The target is the diphtheria toxin repressor of Corynebacterium diphtheriae.

Target sequence: MKDLVDTTEMYLRTIYELEEEGVTPLRARIAERLEQSGPTVSQTVARMERDGLVVVASDRSLQMTPTGRTLATAVMRKHRLAERLLTDIIGLDINKVHDEACRWEHVMSDEVERRLVKVLKDVSRSPFGNPIPGLDELGVGNSDAAVPGTRVIDAATSMPRKVRIVQINEIFQVETDQFTQLLDADIRVGSEVEIVDRDGHITLSHNGKDVELIDDLAHTIRIEEL

Starting nanobody, numbered sequentially along its chain: EVQLVESGGGVVQPGRSLRLSCAASGFKLEYSITHWVRQAPGKGLEWIGNIDPDDETEYNPSLKSLVTISRDDSTNTLYLQMNSLRAEDTAIYYCAKDSYYSDRDYYSGNFRYWGKGTLVTVSS

The two are predicted to dock like this:
């Protein structure tokens, strides 16, 4: 993410995403994901803390305040509604959807969101199975915030078995090579795949094709047992 | 491809100091948390400490007075400075890239990317 349209919103979105992934939000994780120096991240987090958006806890974890969470929720809602529109109605190439949604999430008005909810067939989850949060805050419905299934990193063993993919976190779309490998294997939400842990590396198999997950992404796919 | 290559090990006399190096490639130390761990003969892994992108370090309390972790972002190289070496510091020393499971116990050795290690032998 080289060009940040809104630095505060991008930090809040990153914290939100780390929470969904089951990863403790740390300033170091923001530095890694946004490719910003440690001093830059610390300065920005300090400003956000003064603005009442986050708290740096004693264990260094970043905790969103209620105000910060409201903002992060709105950014994530806009992002995932944009993904539904771009995929289901506009028919944008799936490889381009994330980048477009990242631009729209900072500028989409609440009125547009309310109209999107009426136009879209299903607003409970993104095309990648991620819950669309905060519909109640928008005044247009209820959100199911529950993250489904179990992370593949927590479920895989040396014994291959079949599972169903139920969620793929947004960070997976940023890793172009891995995302292309998933698409080439026709692995998407709803796919029934074989999972196995081979010497500490998780492999997904579908239609005779194998995709070995890089370690930075092994926590980002959720599955349910068949 | 993430790779980590340790160097600087060897035989050293008790009471001396030694600096180990870890050349990292496939990722930038300036954006990552990285660790040093060691394994003495016949023992399990022992976490030494880490350094984060803001140069903040954390050390195993039992080793804190004996070690210093630093890095050089221009060469993407991690360092471990060890002082007042003792025979019990004889071990294979590894550097490791932090796991995205940041709430995992470092002491369990649950790192996915680490080097082959460099042997330090403290002997008179």
């Amino acid at each position: 993410m080289k060009d940040l349209v809104d630095t505060t919103e991008m930090y809040l979105r990153t914290i939100y995403e780390l929470e969904e992934e089951g990863v403790t939000p740390l300033r170091a994780r923001i530095a890694e994901r946004l490719e910003q120096s440690g001093p830059t991240v610390s300065q920005t987090v300090a400003r956000m803390e003064r603005d009442g958006l986050v708290v740096v806890a004693s264990d260094r974890s970043l905790q969103m305040t209620p105000t910060g969470r409201t903002l992060a929720t709105a950014v994530m809602r806009k992002h995932r509604l944009a993904e539904r529109l771009l995929t289901d109605i506009i028919g944008l190439d799936i490889n381009k959807v994330h980048d477009e949604a990242c631009r729209w999430e900072h500028v989409m008005s609440d009125e547009v969101e309310r109209r999107l909810v009426k136009v879209l067939k299903d607003v409970s989850r993104s095309p990648f199975g991620n819950p669309i949060p905060g519909l109640d805050e928008l005044g247009v419905g209820n959100s199911d915030a529950a993250v489904p299934g179990t992370r593949v990193i927590d479920a895989a063993t040396s014994m291959p078995r079949k599972v169903r993919i139920v969620q793929i976190n947004e960070i997976f779309q940023v890793e172009t090579d891995q995302f292309t490998q998933l698409l080439d294997a026709d692995i998407r939400v709803g796919s029934e795949v074989e999972i196995v842990d081979r010497d500490g590396h998780i492999t997904l198999s579908h239609n005779g094709k194998d995709v070995e997950l890089i370690d930075d992404l092994a926590h980002t796919i959720r599955i349910e047992e068949l | 491809e993430v790779q980590l290559v340790e160097s600087g090990g060897g035989v050293v006399q008790p009471g001396r100091s030694l600096r180990l190096s870890c050349a990292a490639s496939g990722f930038k130390l300036e954006y990552s948390i990285t660790h040093w761990v060691r394994q003495a003969p016949g023992k399990g892994l022992e976490w030494i400490g880490n350094i984060d992108p803001d140069d903040e370090t954390e050390y195993n309390p039992s080793l804190k007075s004996l070690v210093t972790i630093s890095r050089d972002d221009s060469t993407n190289t991690l360092y471990l400075q060890m002082n007042s070496l003792r025979a019990e510091d004889t071990a294979i020393y590894y550097c490791a890239k932090d796991s995205y499971y940041s709430d995992r116990d470092y002491y369990s050795g649950n790192f996915r990317y680490w080097g082959k290690g460099t042997l330090v032998t403290v002997s008179s």

However plausible they look, all structures and binding effects here are computed, not measured.

What does D54E+D103S do to the starting binder? It ranks about the same and is not kept. In CDR2, the longer E54 retains the hydrogen bond to target S42 and reaches target R27 for a salt bridge, with no apparent net benefit. Position 103 in CDR3 has no stable partner either way.

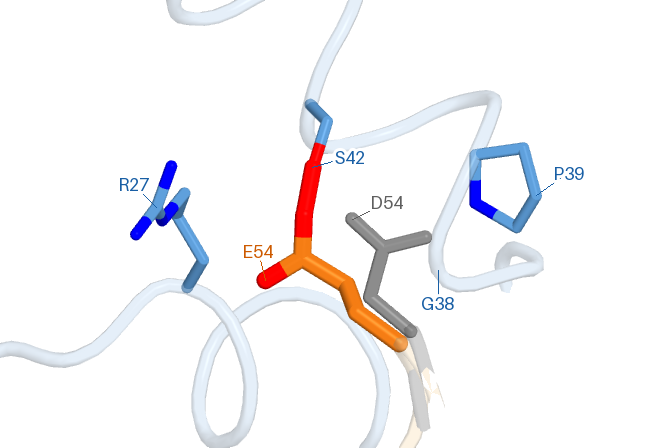
D54E beside target R27, G38, P39 and S42, with the old side chain gray, the new one orange and target residues blue. Here and below, any dashes link polar atoms that lie close in one sampled model; the text counts only contacts that most of the models share.

How about D98Y+S102Q, both in CDR3? This design ranks far worse and is dropped. D98 had formed a salt bridge with target R29, and S102 a hydrogen bond to the backbone of target T24. The altered binder cannot be placed reliably. Losing the charge pair is a plausible cause, though either change could contribute.

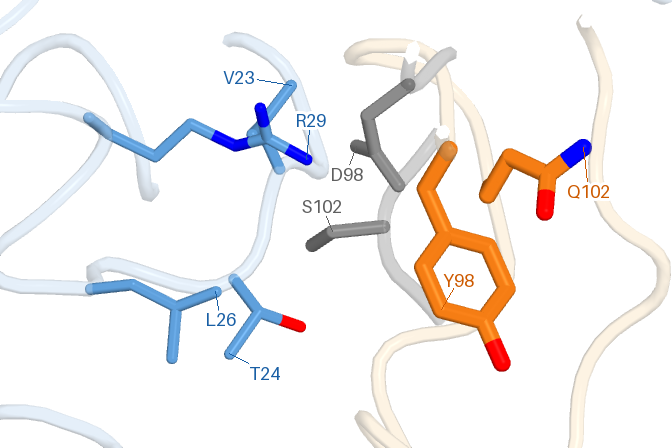
D98Y and S102Q with target V23, T24, L26 and R29.

What happens with D55G+S102D? The modelled interaction gets weaker, so the starting sequence remains the working design. D102 loses serine's hydrogen bond to target T24, although neighbouring binder D103 picks up target T24 and R29. Position 55 in CDR2 makes no lasting contact, but glycine might loosen that loop.

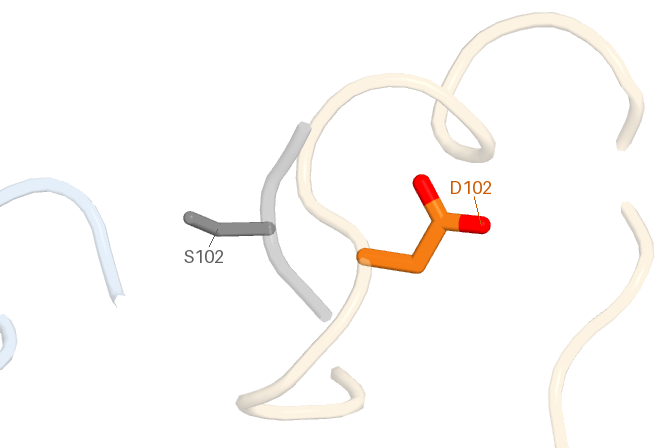
S102D, with the old binder laid onto the new pose and no target residue near enough to draw.

How does Y31N+P53A fare? It is predicted to be severely damaging and is set aside. Y31 in CDR1 had rested against target E35 and Q36, and P53 in CDR2 against target A28 and A31. No dependable binding mode emerges. Smaller side chains may cover this surface poorly, and removing proline may cost useful rigidity.

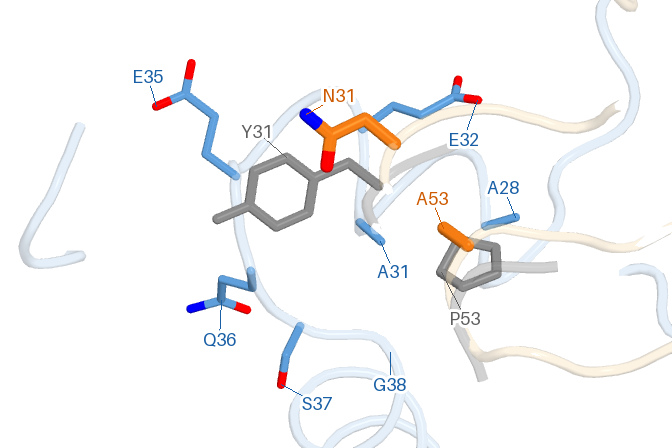
Y31N and P53A near target A28, A31, E35 and Q36.

What comes of Y31Q+Y100E+N110K? It outperforms the start in silico and becomes the working design. In CDR3, E100 trades tyrosine's hydrogen bond to target E32 for a salt bridge with target R33 and a hydrogen bond to target H219. Those partners may offset the nearby negative charge of target E21. Binder Q31 keeps tyrosine's contacts and adds a backbone-to-backbone hydrogen bond with target E32, while position 110 has no steady partner before or after.

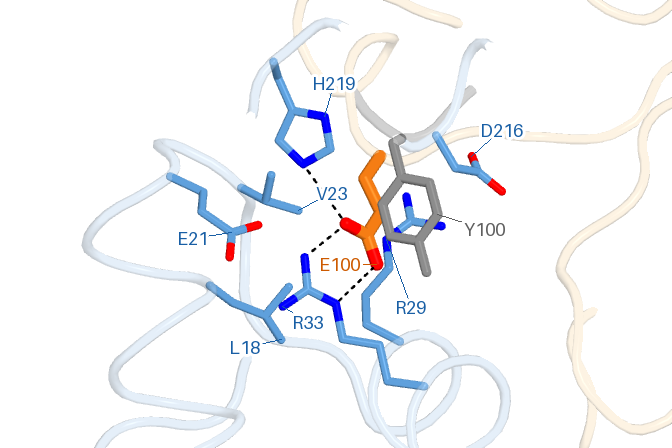
Y100E among target E21, V23, R29, R33 and H219.

What if Q31Y+E100Y restores both tyrosines? The design ranks worse, so Q31 and E100 stay. Y100 returns to target E32 and D216 but gives up the salt bridge to target R33, while Y31 retains all of glutamine's contacts. Because K110 is still present, this comparison supports the Q31 and E100 pair, with the contacts pointing more toward E100.

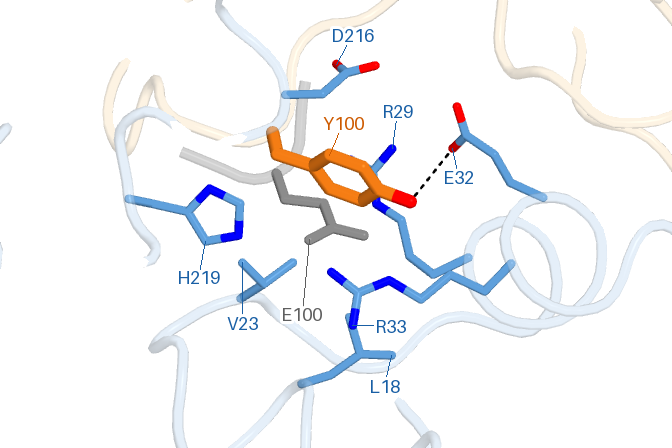
E100Y among target V23, R29, E32, R33, D216 and H219.

Does E30Y+I33M in CDR1 make a difference? It is predicted to strengthen binding, and both changes are carried forward. Y30 preserves the backbone hydrogen bond to target G38 and now lies against target S37. M33 touches target A28 just as isoleucine did. Binder D54 also settles against target G38 and P39, so a closer fit along this stretch may explain the gain.

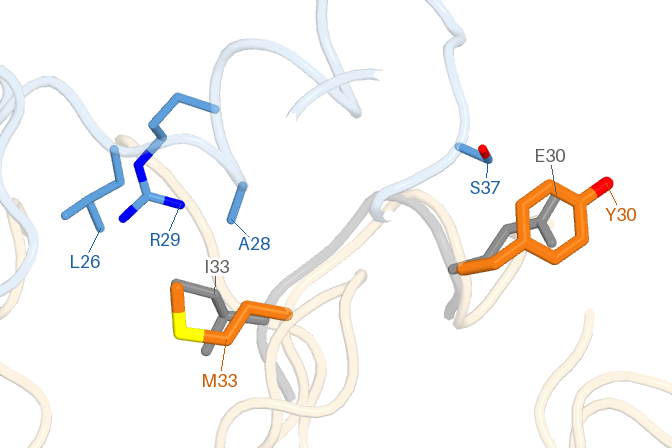
E30Y and I33M with target L26, A28, R29 and S37.

Where does Q31Y+D54E lead? The modelled interaction gets much weaker, and the working design stands. E54 again bridges to target R27 but leaves target P39. Y31 keeps glutamine's hydrogen bonds, yet neighbouring Y30 loses its backbone bond to target G38. These modest shifts do not fully explain so large a drop.

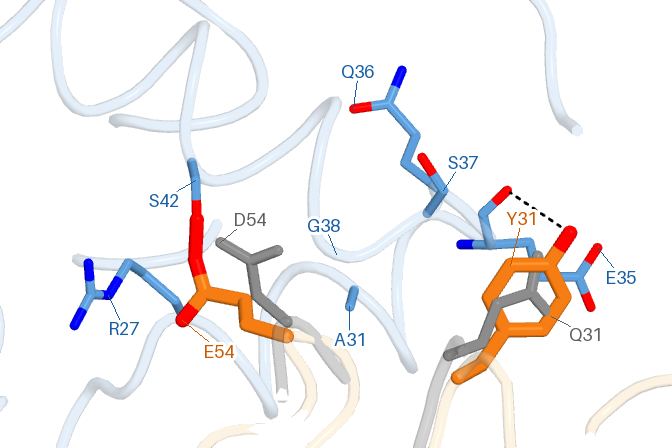
Q31Y and D54E near target R27, E35, Q36, G38 and S42.

And Y30D+Y101L+R104P? It underperforms in silico and is not adopted. D30 makes the same contacts as tyrosine. In CDR3, L101 stays against target I153 and D215 while exchanging target A218 for H219. P104 only grazes target T24, losing arginine's contact with target L26 and its hydrogen bond to the target D59 backbone. Proline may also distort the loop, but its effect is not isolated.

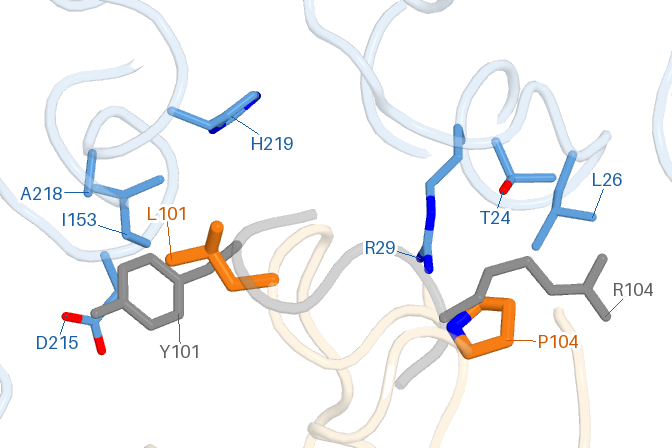
Y101L and R104P with target T24, L26, I153, D215, A218 and H219.

What is the effect of M33I+Y101L? This pair ranks better and gives the new working design. The restored I33 still meets target A28. L101 sits against target D215, A218 and H219, giving up tyrosine's contact with target I153. A compact nonpolar side chain may suit this patch, although the credit could belong to either change. Leucine's presence here suggests that the previous design suffered from its other changes or their combination.

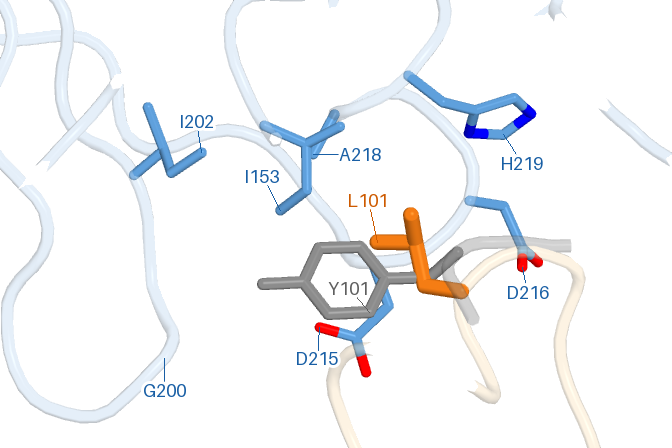
Y101L beside target I153, D215, A218 and H219.

How does the binder respond to Q31W+L101D? The pair is predicted to weaken binding sharply and is discarded. W31 leans on target E32 and E35 but loses the hydrogen bonds to their backbones. D101 puts a negative charge next to target D215, where leucine had offered a neutral surface. Repulsion there is a likely contributor.

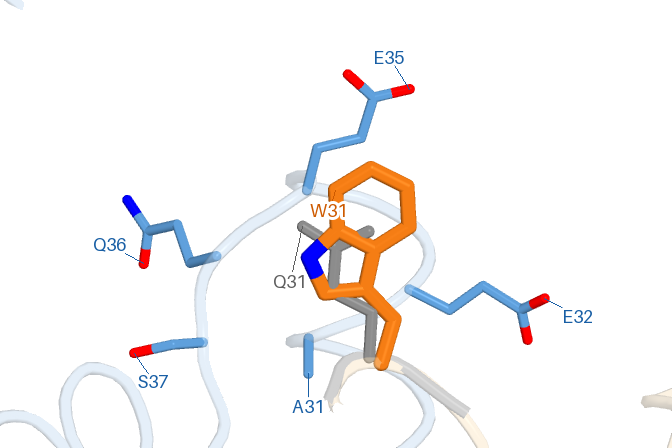
Q31W with target A31, E32, E35, Q36 and S37.

What about S32Y+T57D+R104T, one change in each CDR? It ranks far worse and goes no further. Previously, binder S32 only brushed target E32, T57 hydrogen-bonded through its backbone to target R60, and R104 had no consistent partner. The new complex is too uncertain to read contacts from. Tyrosine may be too bulky for serine's place, but that is conjecture.

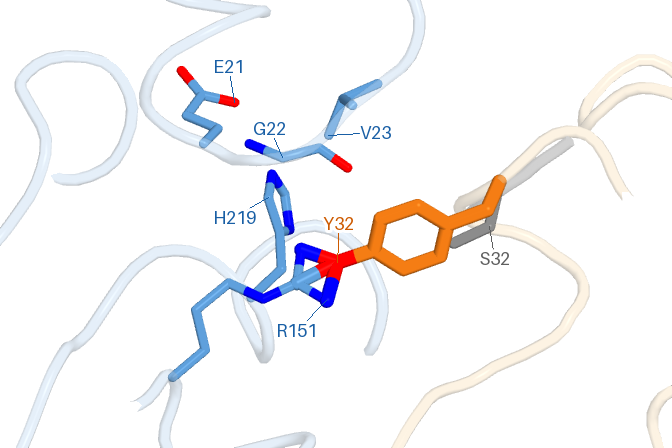
S32Y, with the old binder laid onto the new pose, near target E21, G22, V23, R151 and H219.

Does Q31R+E56W+R104K shift the ranking? Hardly: it is predicted to be tolerated, and the working design is unchanged. R31 touches target E35 without glutamine's hydrogen bonds. W56 in CDR2 replaces salt bridges to target R27 and R60 with packing against R60, while K104 just skims the target. New salt bridges, from binder D52 to target R60 and binder D103 to target R29, may compensate.

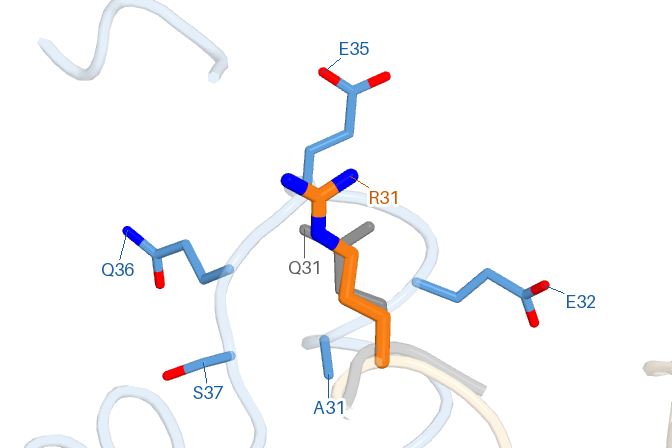
Q31R with target A31, E32, E35, Q36 and S37.

What follows from D54M+R104K? The modelled interaction stays about as strong, and neither change is kept. M54 gives up the hydrogen bond to target S42 and lies along target R27, A28 and G38, suggesting that nonpolar contact can substitute here. Neither arginine nor lysine at binder position 104 holds a steady contact.

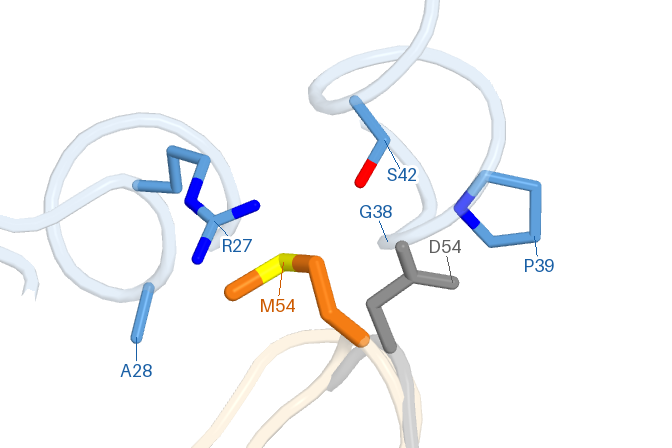
D54M beside target R27, A28, G38, P39 and S42.

How does Q31Y+E100Y fare now that Y30 and L101 are in place? It again underperforms in silico and is rejected. Y100 hydrogen-bonds to target E32 and R33, but a neutral ring cannot supply glutamate's salt bridge. Backbone bonds from binder positions 30 and 31 to target G38 and E32 also disappear, so both loops may contribute.

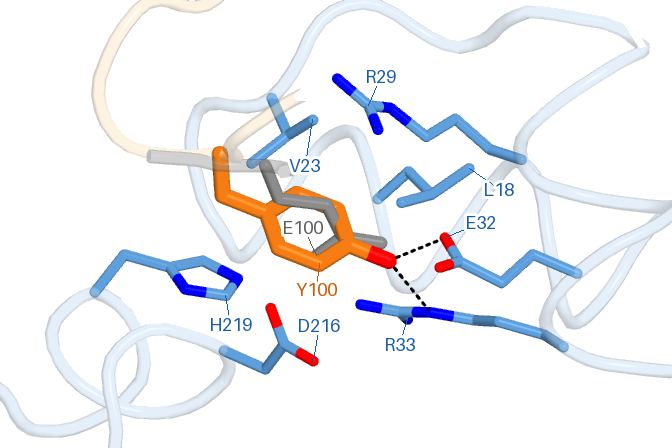
E100Y with target V23, R29, E32, R33, D216 and H219.

What does D54L+K97N bring? It is predicted to be highly damaging and is left behind. The changes remove the groups that bonded to target S42 and paired with target E32, and no trustworthy pose results. Since methionine was tolerated at binder position 54, suspicion falls on losing K97 from CDR3, though branched leucine could fit differently.

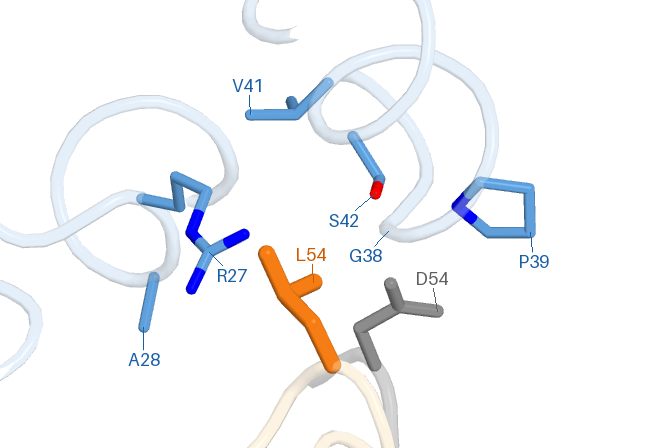
D54L near target R27, A28, G38, P39, V41 and S42.

How does E100N+R112Y in CDR3 compare? It ranks worse, so the working design holds. N100 still hydrogen-bonds to target R33 but loses the charge pairing and the contacts with target V23 and R29. Y112 remains against target H201 and D215, without arginine's salt bridge to D215. Both changes remove a complementary charge, and either could explain the decline.

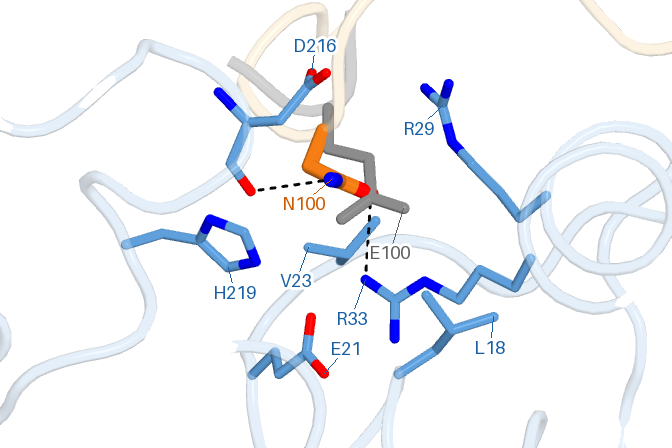
E100N among target E21, V23, R29, R33, D216 and H219.

The best design overall carries E30Y+Y31Q+Y100E+Y101L+N110K. It ranks far better than the start, and its interface is predicted with confidence.

Final sequence: EVQLVESGGGVVQPGRSLRLSCAASGFKLYQSITHWVRQAPGKGLEWIGNIDPDDETEYNPSLKSLVTISRDDSTNTLYLQMNSLRAEDTAIYYCAKDSELSDRDYYSGKFRYWGKGTLVTVSS

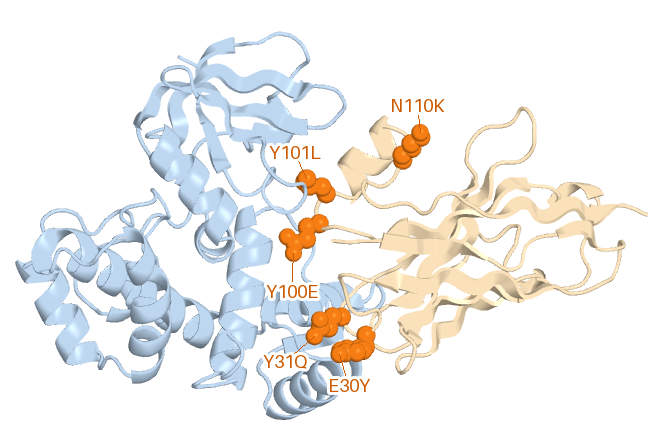
The whole final complex, with the target pale blue, the binder pale orange and side chains that differ from the start as orange spheres.

Against this target, the predictions favor a CDR3 that matches a mixed pattern of charges: binder K97 with target E32, D98 with target R29, E100 with target R33, and R112 with target D215. Every design that removes one of these charges ranks worse, though always alongside another change. Next to them, an uncharged side chain such as L101 suits target D215, A218 and H219.

In CDR1, the favored arrangement has Y30 and Q31 hydrogen-bonding to the target backbone and a nonpolar residue at 33 covering target A28. In CDR2, P53 covers target A28 and A31. Binder positions 54 and 56 appear more forgiving, accepting acidic or certain hydrophobic side chains.

The predictions argue against an acid at binder position 101 and against returning to tyrosine at both 31 and 100. More tentatively, they discourage bulky rings at 31 or 32 and the loss of P53. An extra salt bridge does not guarantee stronger predicted binding, as both designs with E54 show.